Client: How does a binder grip a surface rich in proline, where the rings have no backbone NH to donate and charged side chains lie close by? My target is a cupin type-2 domain-containing protein from Terriglobales.

Target sequence: MNRREFSSLLPLLAAASTLAPAAKGQAPATSPAAHAPLEPLVSGRYPPIEAANPHPSPRMSKHFLIGMLPDNIRLEAHFTHLAPGAPPEPIGTHKHTEIWFIHEGTARLMTAGVTRDLVAGDMGLCIAGDQHTIFNASQTEPTSYFVVTVGPPE

Starting minibinder: SEAELRRLRRELARVQEAWQEFAAEFPGISLYGNPAIDETKQQLYDRIYELQQQIAALEAELQ

Backbone model:
Amino acid sequence: MNRREFSSLLPLLAAASTLAPAAKGQAPATSPAAHAPLEPLVSGRYPPIEAANPHPSPRMSKHFLIGMLPDNIRLEAHFTHLAPGAPPEPIGTHKHTEIWFIHEGTARLMTAGVTRDLVAGDMGLCIAGDQHTIFNASQTEPTSYFVVTVGPPE
Amino acid sequence: SEAELRRLRRELARVQEAWQEFAAEFPGISLYGNPAIDETKQQLYDRIYELQQQIAALEAELQ
């Protein structure tokens, strides 16, 4: 893939960089070259945050929180629903540790080169720096899982 | 047709490469970043799924 084709996908990102700031505690929207710092988290209730422009998708996520804990630790949490046959995300790696708790169906999780199927009630762990990807193990049934990430900011 | 299948496979490879480049530039971005960046991630993911569905359908037809 060359830069020209990637650039043709990016015009929507540039147009969206002027999003209005959220009213309550959320970081203001900024351009991709400048990221707002994450706010300190406080104890309390964090209902799911709706996507700005929801679309039907084989991968739908509800996020609850993202912010800073003491000692420069980033914490994030979301819930993901994958349609039957939903493909893997690109193999990722990052400075934070990631935890999955499977709510429904069977997820196929690769961590550090080892792939395993996780059923409802199972937990997956990927420690900081290990490669990982997750997808639906089933072509016929959905899967869903809760995710927490914790560790240094990226 | 075989030509259309080859075209779809080339397009899928291009989007998958863009996806990898995007992920490398914005690590840990699944739901924790700039909302516009998260939207672009979602668009790339959805395009990959769409192409895979189109390819599978055409492969079944050409069998």
């Amino acid at each position: 893939m060359n830069r020209r084709e990637f650039s043709s996908l990016l015009p929507l990102l540039a147009a969206a960089s002027t999003l209005a700031p959220a009213a309550k505690g959320q970081a203001p929207a900024t351009s991709p070259a400048a990221h707002a710092p994450l706010e300190p988290l406080v104890s309390g209730r964090y209902p799911p945050i709706e996507a700005a422009n929801p679309h039907p998708s084989p991968r739908m996520s509800k996020h609850f929180l993202i912010g800073m804990l003491p000692d420069n630790i980033r914490l994030e949490a979301h819930f993901t629903h994958l349609a039957p046959g939903a493909p893997p995300e690109p193999i990722g790696t990052h400075k934070h540790t990631e935890i999955w708790f499977i709510h429904e169906g069977t997820a196929r999780l690769m961590t550090a080169g080892v792939t395993r199927d996780l059923v409802a009630g199972d937990m997956g762990l990927c420690i900081a720096g290990d490669q990982h990807t997750i997808f639906n193990a089933s072509q016929t049934e959905p899967t869903s899982y809760f995710v927490v990430t914790v560790g240094p900011p990226e | 047709s075989e030509a259309e299948l080859r075209r779809l496979r080339r397009e899928l490879a291009r989007v998958q490469e863009a996806w990898q480049e995007f992920a490398a530039e914005f690590p840990g971005i699944s739901l924790y970043g700039n909302p516009a960046i998260d939207e672009t991630k979602q668009q790339l993911y959805d395009r990959i799924y769409e192409l895979q569905q189109q390819i599978a359908a055409l492969e079944a037809e050409l069998q």

Consultant: It has to combine nonpolar contact with whatever hydrogen bonds are available. At the start, the binder's helix 1 meets target Glu89 and Pro90, its connecting loop reaches target His63 and Ile66, and helix 2 lies across the target stretches around Pro58 and Pro87. All structures and outcomes here are predicted rather than measured, and real binding may differ.

Client: The first round makes Q42N and Y45L in helix 2. What happens?

Consultant: The pair is predicted to weaken binding. Binder Gln42 hydrogen-bonds to target Ser57 and the Arg59 backbone, while binder Tyr45 lies against target Pro58, Arg59, Pro87 and Glu89 and bonds to the Pro87 backbone. The variant has no reliable placement. Shorter side chains may fall short of those partners, and the starting design remains the current lead.

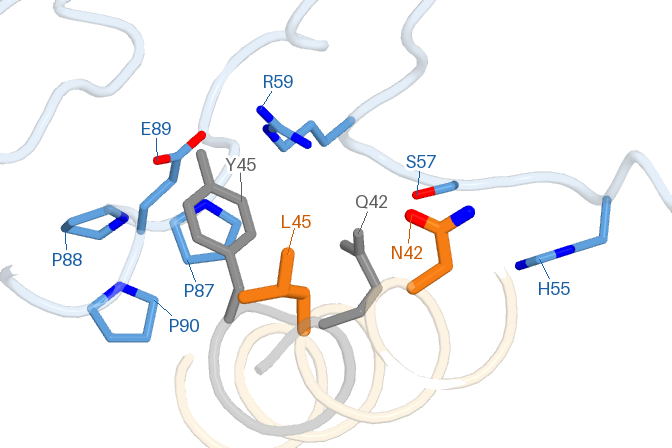
Y45L and Q42N near target Ser57, Arg59 and Pro87, with old side chains gray, new ones orange and target residues blue. Dashes in these pictures mark polar contacts in a single prediction; the text goes by what most predictions agree on, which may be fewer bonds.

Client: What about F26Y and Y32F in the loop, with A56R in helix 2?

Consultant: Predicted affinity rises, and this becomes the current lead. Binder position 26 still has no lasting contact, Phe32 keeps the contact with target Ile66, and binder Arg56 grazes target Gln139. The binder shifts, bringing its Ile48 onto target Pro87 and its Tyr49 onto target Gly85. That added packing may explain the gain, though no single swap can claim it.

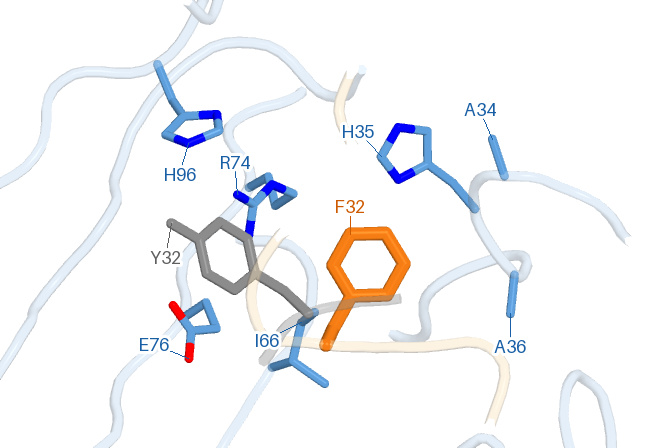
Y32F with target Ile66, Arg74 and Glu76.

Client: Building on that, how do I29M, Y45F and Y49V fare?

Consultant: They are strongly disfavored by the calculation. Binder Ile29 has no steady partner, but Tyr49 covers target Pro58, Gly85, Ala86 and Pro87 and bonds to the Pro84 backbone. No convincing complex emerges, plausibly because both tyrosine hydroxyls and one broad ring are gone.

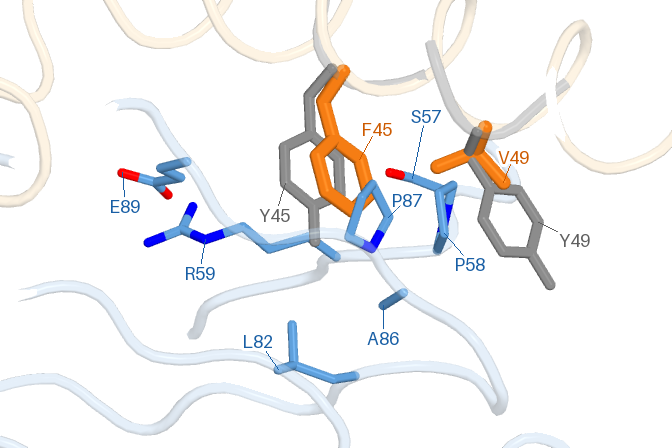
Y45F and Y49V laid onto the earlier pose, beside target Pro58, Ala86 and Pro87.

Client: And Q42R, Y45R, I48S and Y49V, all in helix 2?

Consultant: Predicted affinity falls steeply, and the binder's position becomes uncertain. Binder Tyr45, Ile48 and Tyr49 all rest on target Pro87, so this set probably strips its cover. The two new arginines could also be repelled by target Arg59.

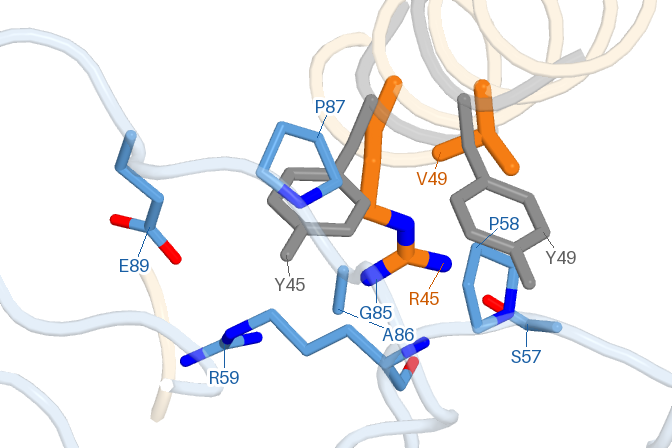
Y45R and Y49V laid onto the earlier pose, near target Pro58, Arg59 and Pro87.

Client: What comes of I29L, Q42H, I48M and Y49W?

Consultant: These are predicted to destabilize the complex severely, leaving no trustworthy arrangement to inspect. Histidine may miss binder Gln42's bonds to target Ser57 and Arg59, and tryptophan may fit poorly where binder Tyr49 reaches target Pro84. Keeping binder Tyr45 is not enough here.

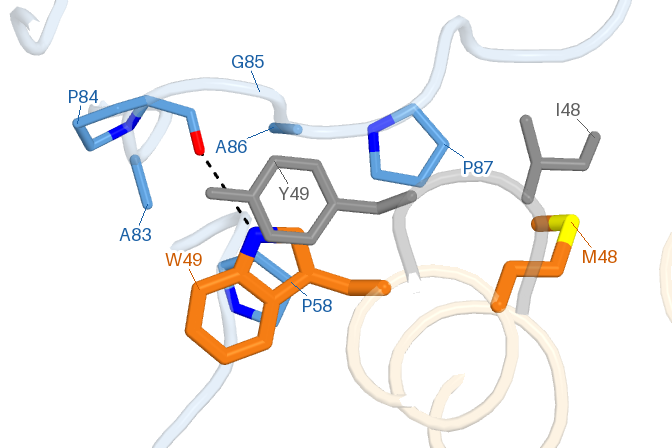
Y49W and I48M with target Pro58, Pro84 and Pro87.

Client: Suppose the swaps are Q20W in helix 1, with G33V and N34I in the loop?

Consultant: That combination is predicted to impair binding. Binder Trp20 keeps glutamine's contact with target Pro90 and adds target Arg3, while binder Val33 gains target Ile66. However, binder position 34 loses its faint contacts, and the shifted binder's Leu31 leaves target Glu76. The contacts don't clearly explain the result.

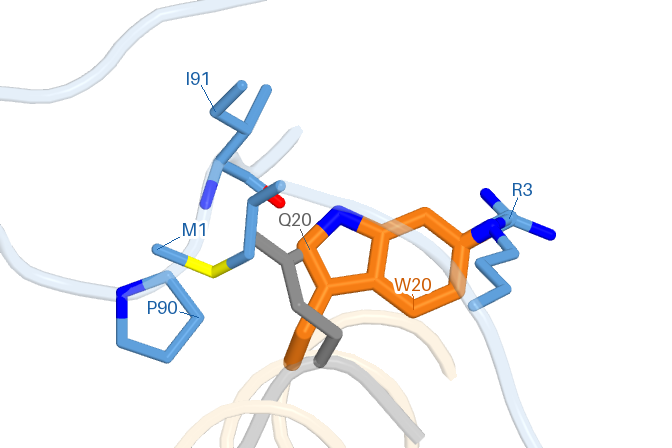
Q20W near target Arg3, Pro90 and Ile91, with the old binder laid onto the new pose.

Client: How about I37V, Q42K, Y45P and R56K?

Consultant: The calculation disfavors them heavily and settles on no dependable complex. Proline removes binder Tyr45's ring and its bond to target Pro87, and it may distort helix 2. Lysine at binder position 42 would also put positive charge near target Arg59.

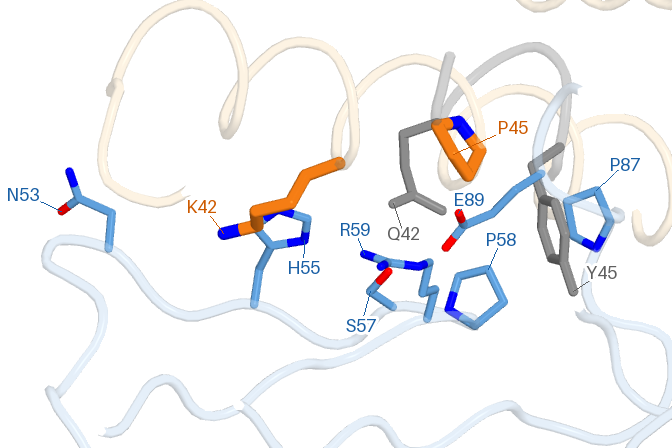
Y45P and Q42K beside target Ser57, Arg59 and Pro87.

Client: What do Y45F, D46L and Y49H do?

Consultant: They are predicted to weaken binding greatly. In the current lead, binder Asp46 hydrogen-bonds to target Ser57 and sits against Pro58. The variant cannot be placed with confidence. Rings survive at binder positions 45 and 49, which suggests that rings alone cannot replace the original mix of shape and hydrogen bonding.

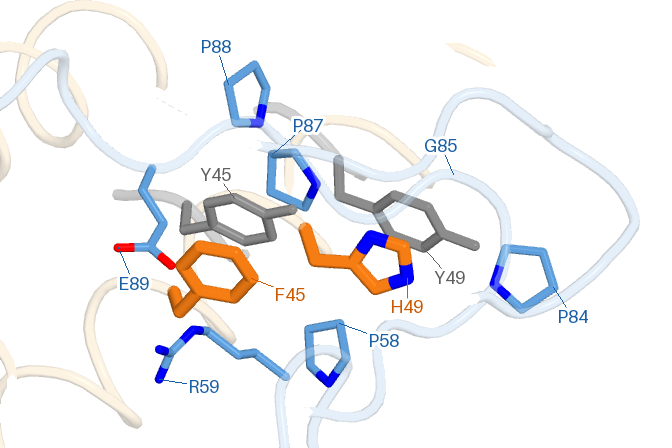
Y45F and Y49H with target Pro58, Pro84 and Pro87.

Client: And a round of Y26I, Y49Q and R56N?

Consultant: Predicted affinity falls sharply, with no credible binding geometry. Of the three binder residues, only Tyr49 has substantial target contacts, and glutamine offers no aromatic face for the prolines. That is the likeliest cause, although losing the ring at binder position 26 might also disturb the binder's own fold.

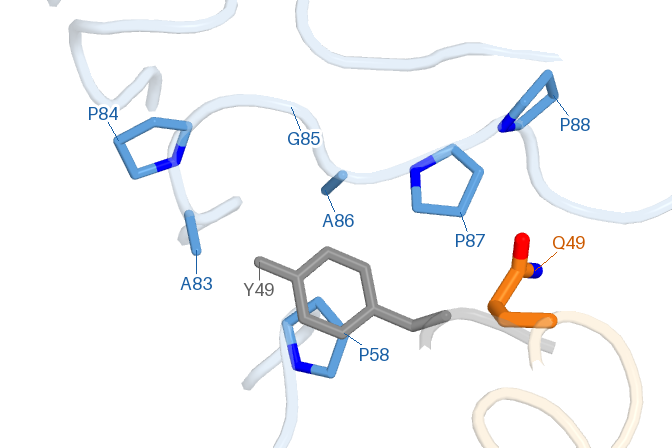
Y49Q among target Pro58, Pro84, Gly85 and Pro87.

Client: What about L31E in the loop, together with R56Q?

Consultant: Predicted binding is essentially unchanged, so neither swap is kept. Binder Leu31 lies against target Glu76 and His78, whereas glutamate forms a salt bridge with target Arg59 and touches His63 and His78. As the pose shifts, binder Asn34 bonds to the target's Ala33 backbone, and binder position 56 loses its slight contact. The cost of removing water from these polar groups may cancel their benefit.

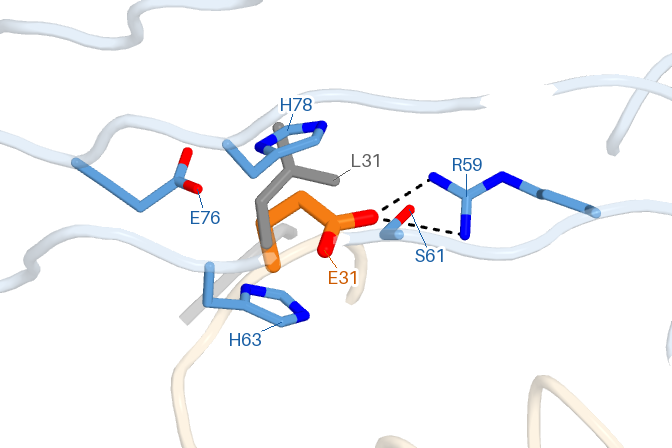
L31E near target Arg59, His63 and His78, with the old binder laid onto the new pose.

Client: How do Q20H, S30N, I37V and D46M turn out?

Consultant: This set is predicted to destabilize the complex, and its placement is unreliable. Methionine cannot reproduce binder Asp46's hydrogen bond to target Ser57, and histidine may alter how binder position 20 meets target Pro90. Binder Ser30 and Ile37 have little contact to lose.

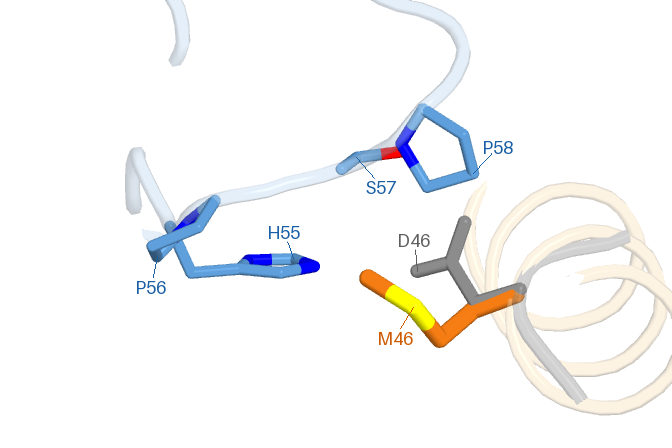
D46M laid onto the earlier pose, beside target Ser57 and Pro58.

Client: Then G28D, L31G, Y45Q and Y49W?

Consultant: Together they are predicted to impair binding severely. No clear pose results, but replacing both binder tyrosines probably disrupts the fit around target Pro58 and Pro87. Glycine at binder position 31 also removes the side chain that meets target Glu76 and His78.

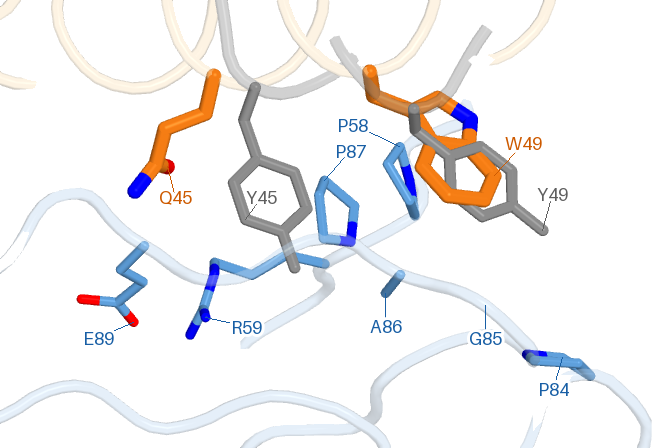
Y49W and Y45Q with target Pro58, Pro84 and Pro87.

Client: What happens with W19F in helix 1 and L44M in helix 2?

Consultant: The calculation favors the pair, and both join the current lead. Binder Trp19 touches target Glu89 and Pro90, while phenylalanine keeps only Pro90. Binder position 44 has no steady partner before or after. In the adjusted pose, binder Leu31 leaves target Glu76 and binder Gln20 bonds to the target's Ile91 backbone. The smaller ring may let helix 1 settle better, but its effect isn't isolated.

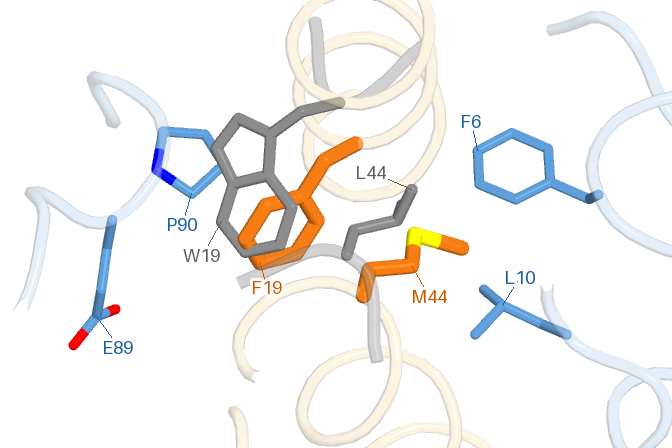
W19F and L44M with target Phe6, Leu10, Glu89 and Pro90.

Client: From there, what of E25R, L31M and Y49A?

Consultant: Predicted affinity falls. Alanine at binder position 49 retains target Pro87 but gives up Pro58, Gly85, Ala86 and the bond to Pro84, which is probably the main cost. The binder moves, and its Phe32 loses target Glu76. Binder positions 25 and 31 make little or no contact in either version.

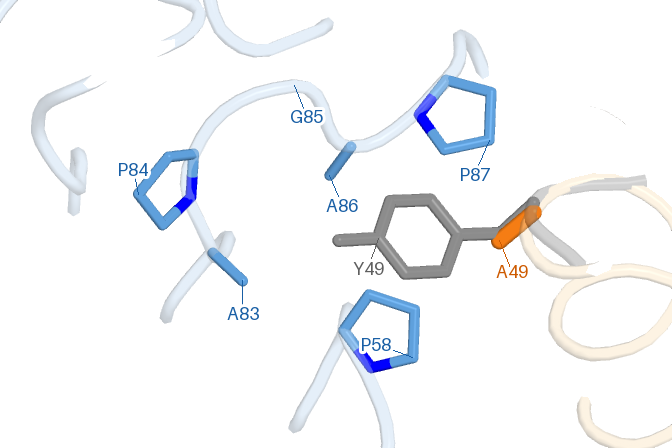
Y49A beside target Pro58, Pro84 and Pro87.

Client: And L31A with R47K?

Consultant: The calculation is about indifferent, so the current lead stands. Binder Leu31 by now only brushes target Arg59, and alanine makes no lasting contact. Neither residue at binder position 47 engages the target steadily. The pose shifts, but these side chains seem to contribute little in this design.

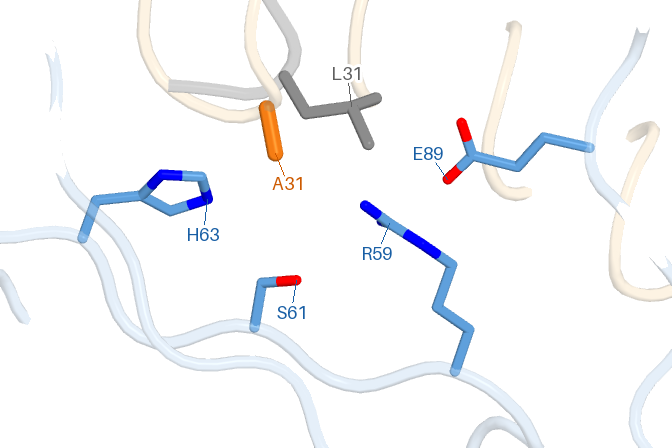
L31A near target Arg59, Ser61 and His63.

Client: What about G33A and N34S in the loop, plus T40I and K41Y in helix 2?

Consultant: They are predicted to strengthen binding, and all four enter the current lead. None of the old residues has a steady contact at this stage, including binder Lys41, which pairs with target Glu89 in the starting design. Now binder Tyr41 hydrogen-bonds to Glu89 and rests on target Pro90, while binder Ile40 meets target Ala16 and Leu19. Binder Ala33 skims target Ala36 and Ile66, and binder Ser34 stays free.

The shifted binder also gains bonds from its Gly28 backbone to target Arg74 and from its Gln42 to target Arg59. Its Arg47 reaches target Leu9, though its Phe32 leaves target Glu76. Broader nonpolar contact and new hydrogen bonds plausibly share the credit.

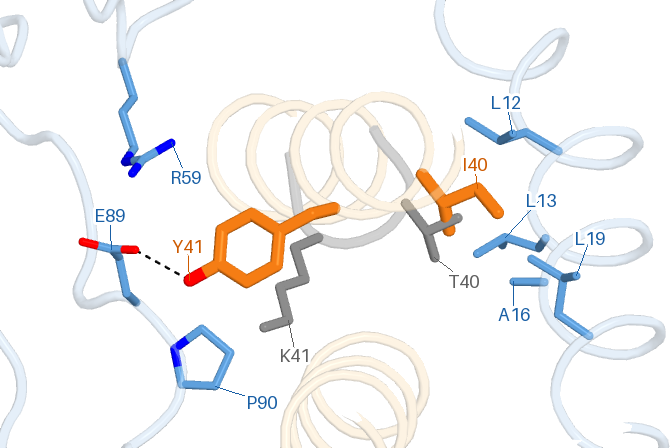
T40I and K41Y with target Ala16, Leu19, Glu89 and Pro90.

Client: How do V15K, Q20E and F32P compare with that?

Consultant: These swaps are disfavored by the calculation. Binder Phe32 contacts target Ile49, His63 and Ile66, but proline keeps only His63. Binder Glu20 hardly reaches target Pro90 and loses the Ile91 backbone bond, perhaps because it lacks glutamine's donor group. Binder Lys15 loses valine's light touch on target Leu13, and binder Gln43 and Arg47 slip off target Leu12 and Leu9, respectively.

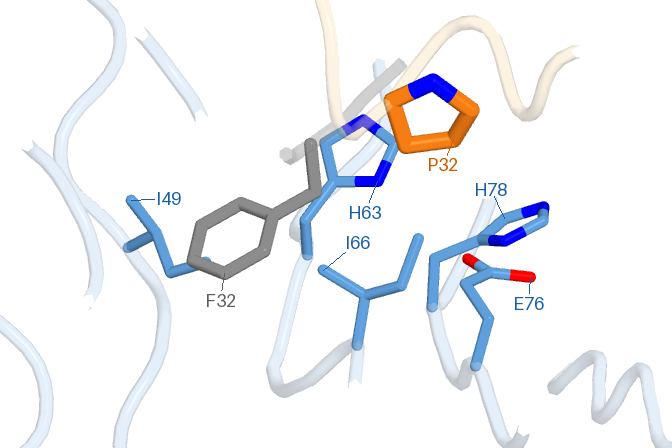
F32P beside target Ile49, His63 and Ile66.

Client: And F19Y, E50D, Q54E and R56L?

Consultant: The set is predicted to weaken binding and is not kept. Binder position 19 still meets target Pro90, and binder positions 54 and 56 remain marginal. Binder Asp50 loses a faint contact with target Leu9, which binder Arg47 also leaves as the pose shifts. That may matter, but these small differences explain the result only weakly.

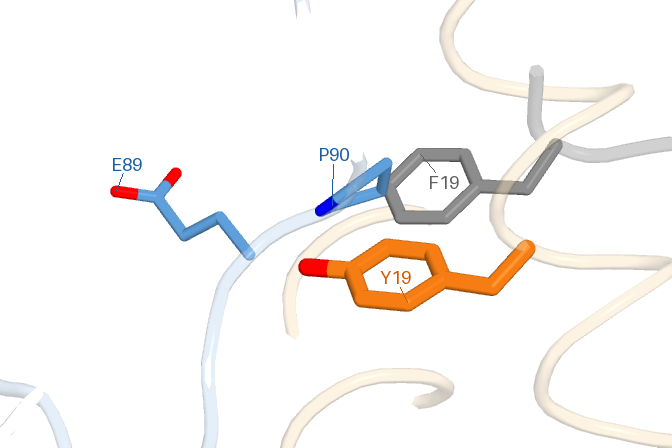
F19Y with target Glu89 and Pro90.

Client: Which design comes out best overall?

Consultant: The one carrying F26Y, Y32F and A56R, then W19F and L44M, then G33A, N34S, T40I and K41Y. Together they are predicted to improve binding greatly over the start, and the interface is modelled with confidence.

Final design: SEAELRRLRRELARVQEAFQEFAAEYPGISLFASPAIDEIYQQMYDRIYELQQQIRALEAELQ

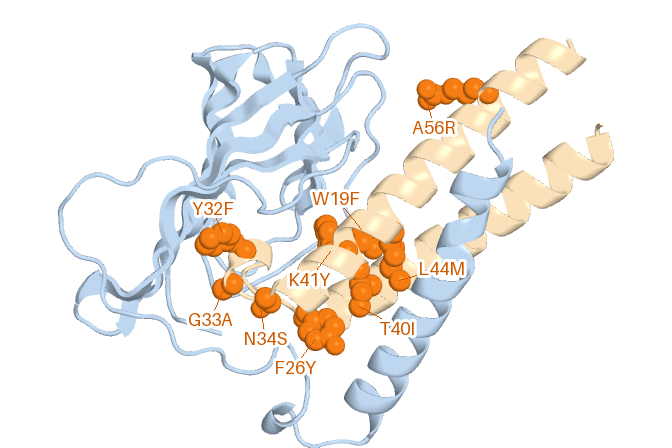
The whole final complex, with the target pale blue, the binder pale orange and side chains that differ from the start as orange spheres.

Client: So what does this target want from a binder?

Consultant: The predictions favor tyrosines at binder positions 45 and 49, which cover target Pro58 and Pro87 and hydrogen-bond to the nearby backbone. Beside them, binder Gln42 and Asp46 supply polar partners for target Ser57, with Gln42 also holding target Arg59. Around target Pro90, the favored binder residues are aromatic Phe19 and Tyr41, small Ala23 and hydrogen-bonding Gln20. Binder Phe32 provides a nonpolar ring for target Ile49, His63 and Ile66, while binder Ile40, Gln43, Met44 and Arg47 lay their carbon chains along the target's leucine-rich helical region.

The predictions argue against disturbing binder positions 42, 45, 46 and 49, even with similar side chains, since every round that does so is disfavored, although always with other swaps present. Both sets that introduce proline are also disfavored. Binder position 31 appears more tolerant, and a new salt bridge there comes with no predicted gain. Above all, the calculation favors aromatic faces on the target's prolines, with hydrogen bonds alongside.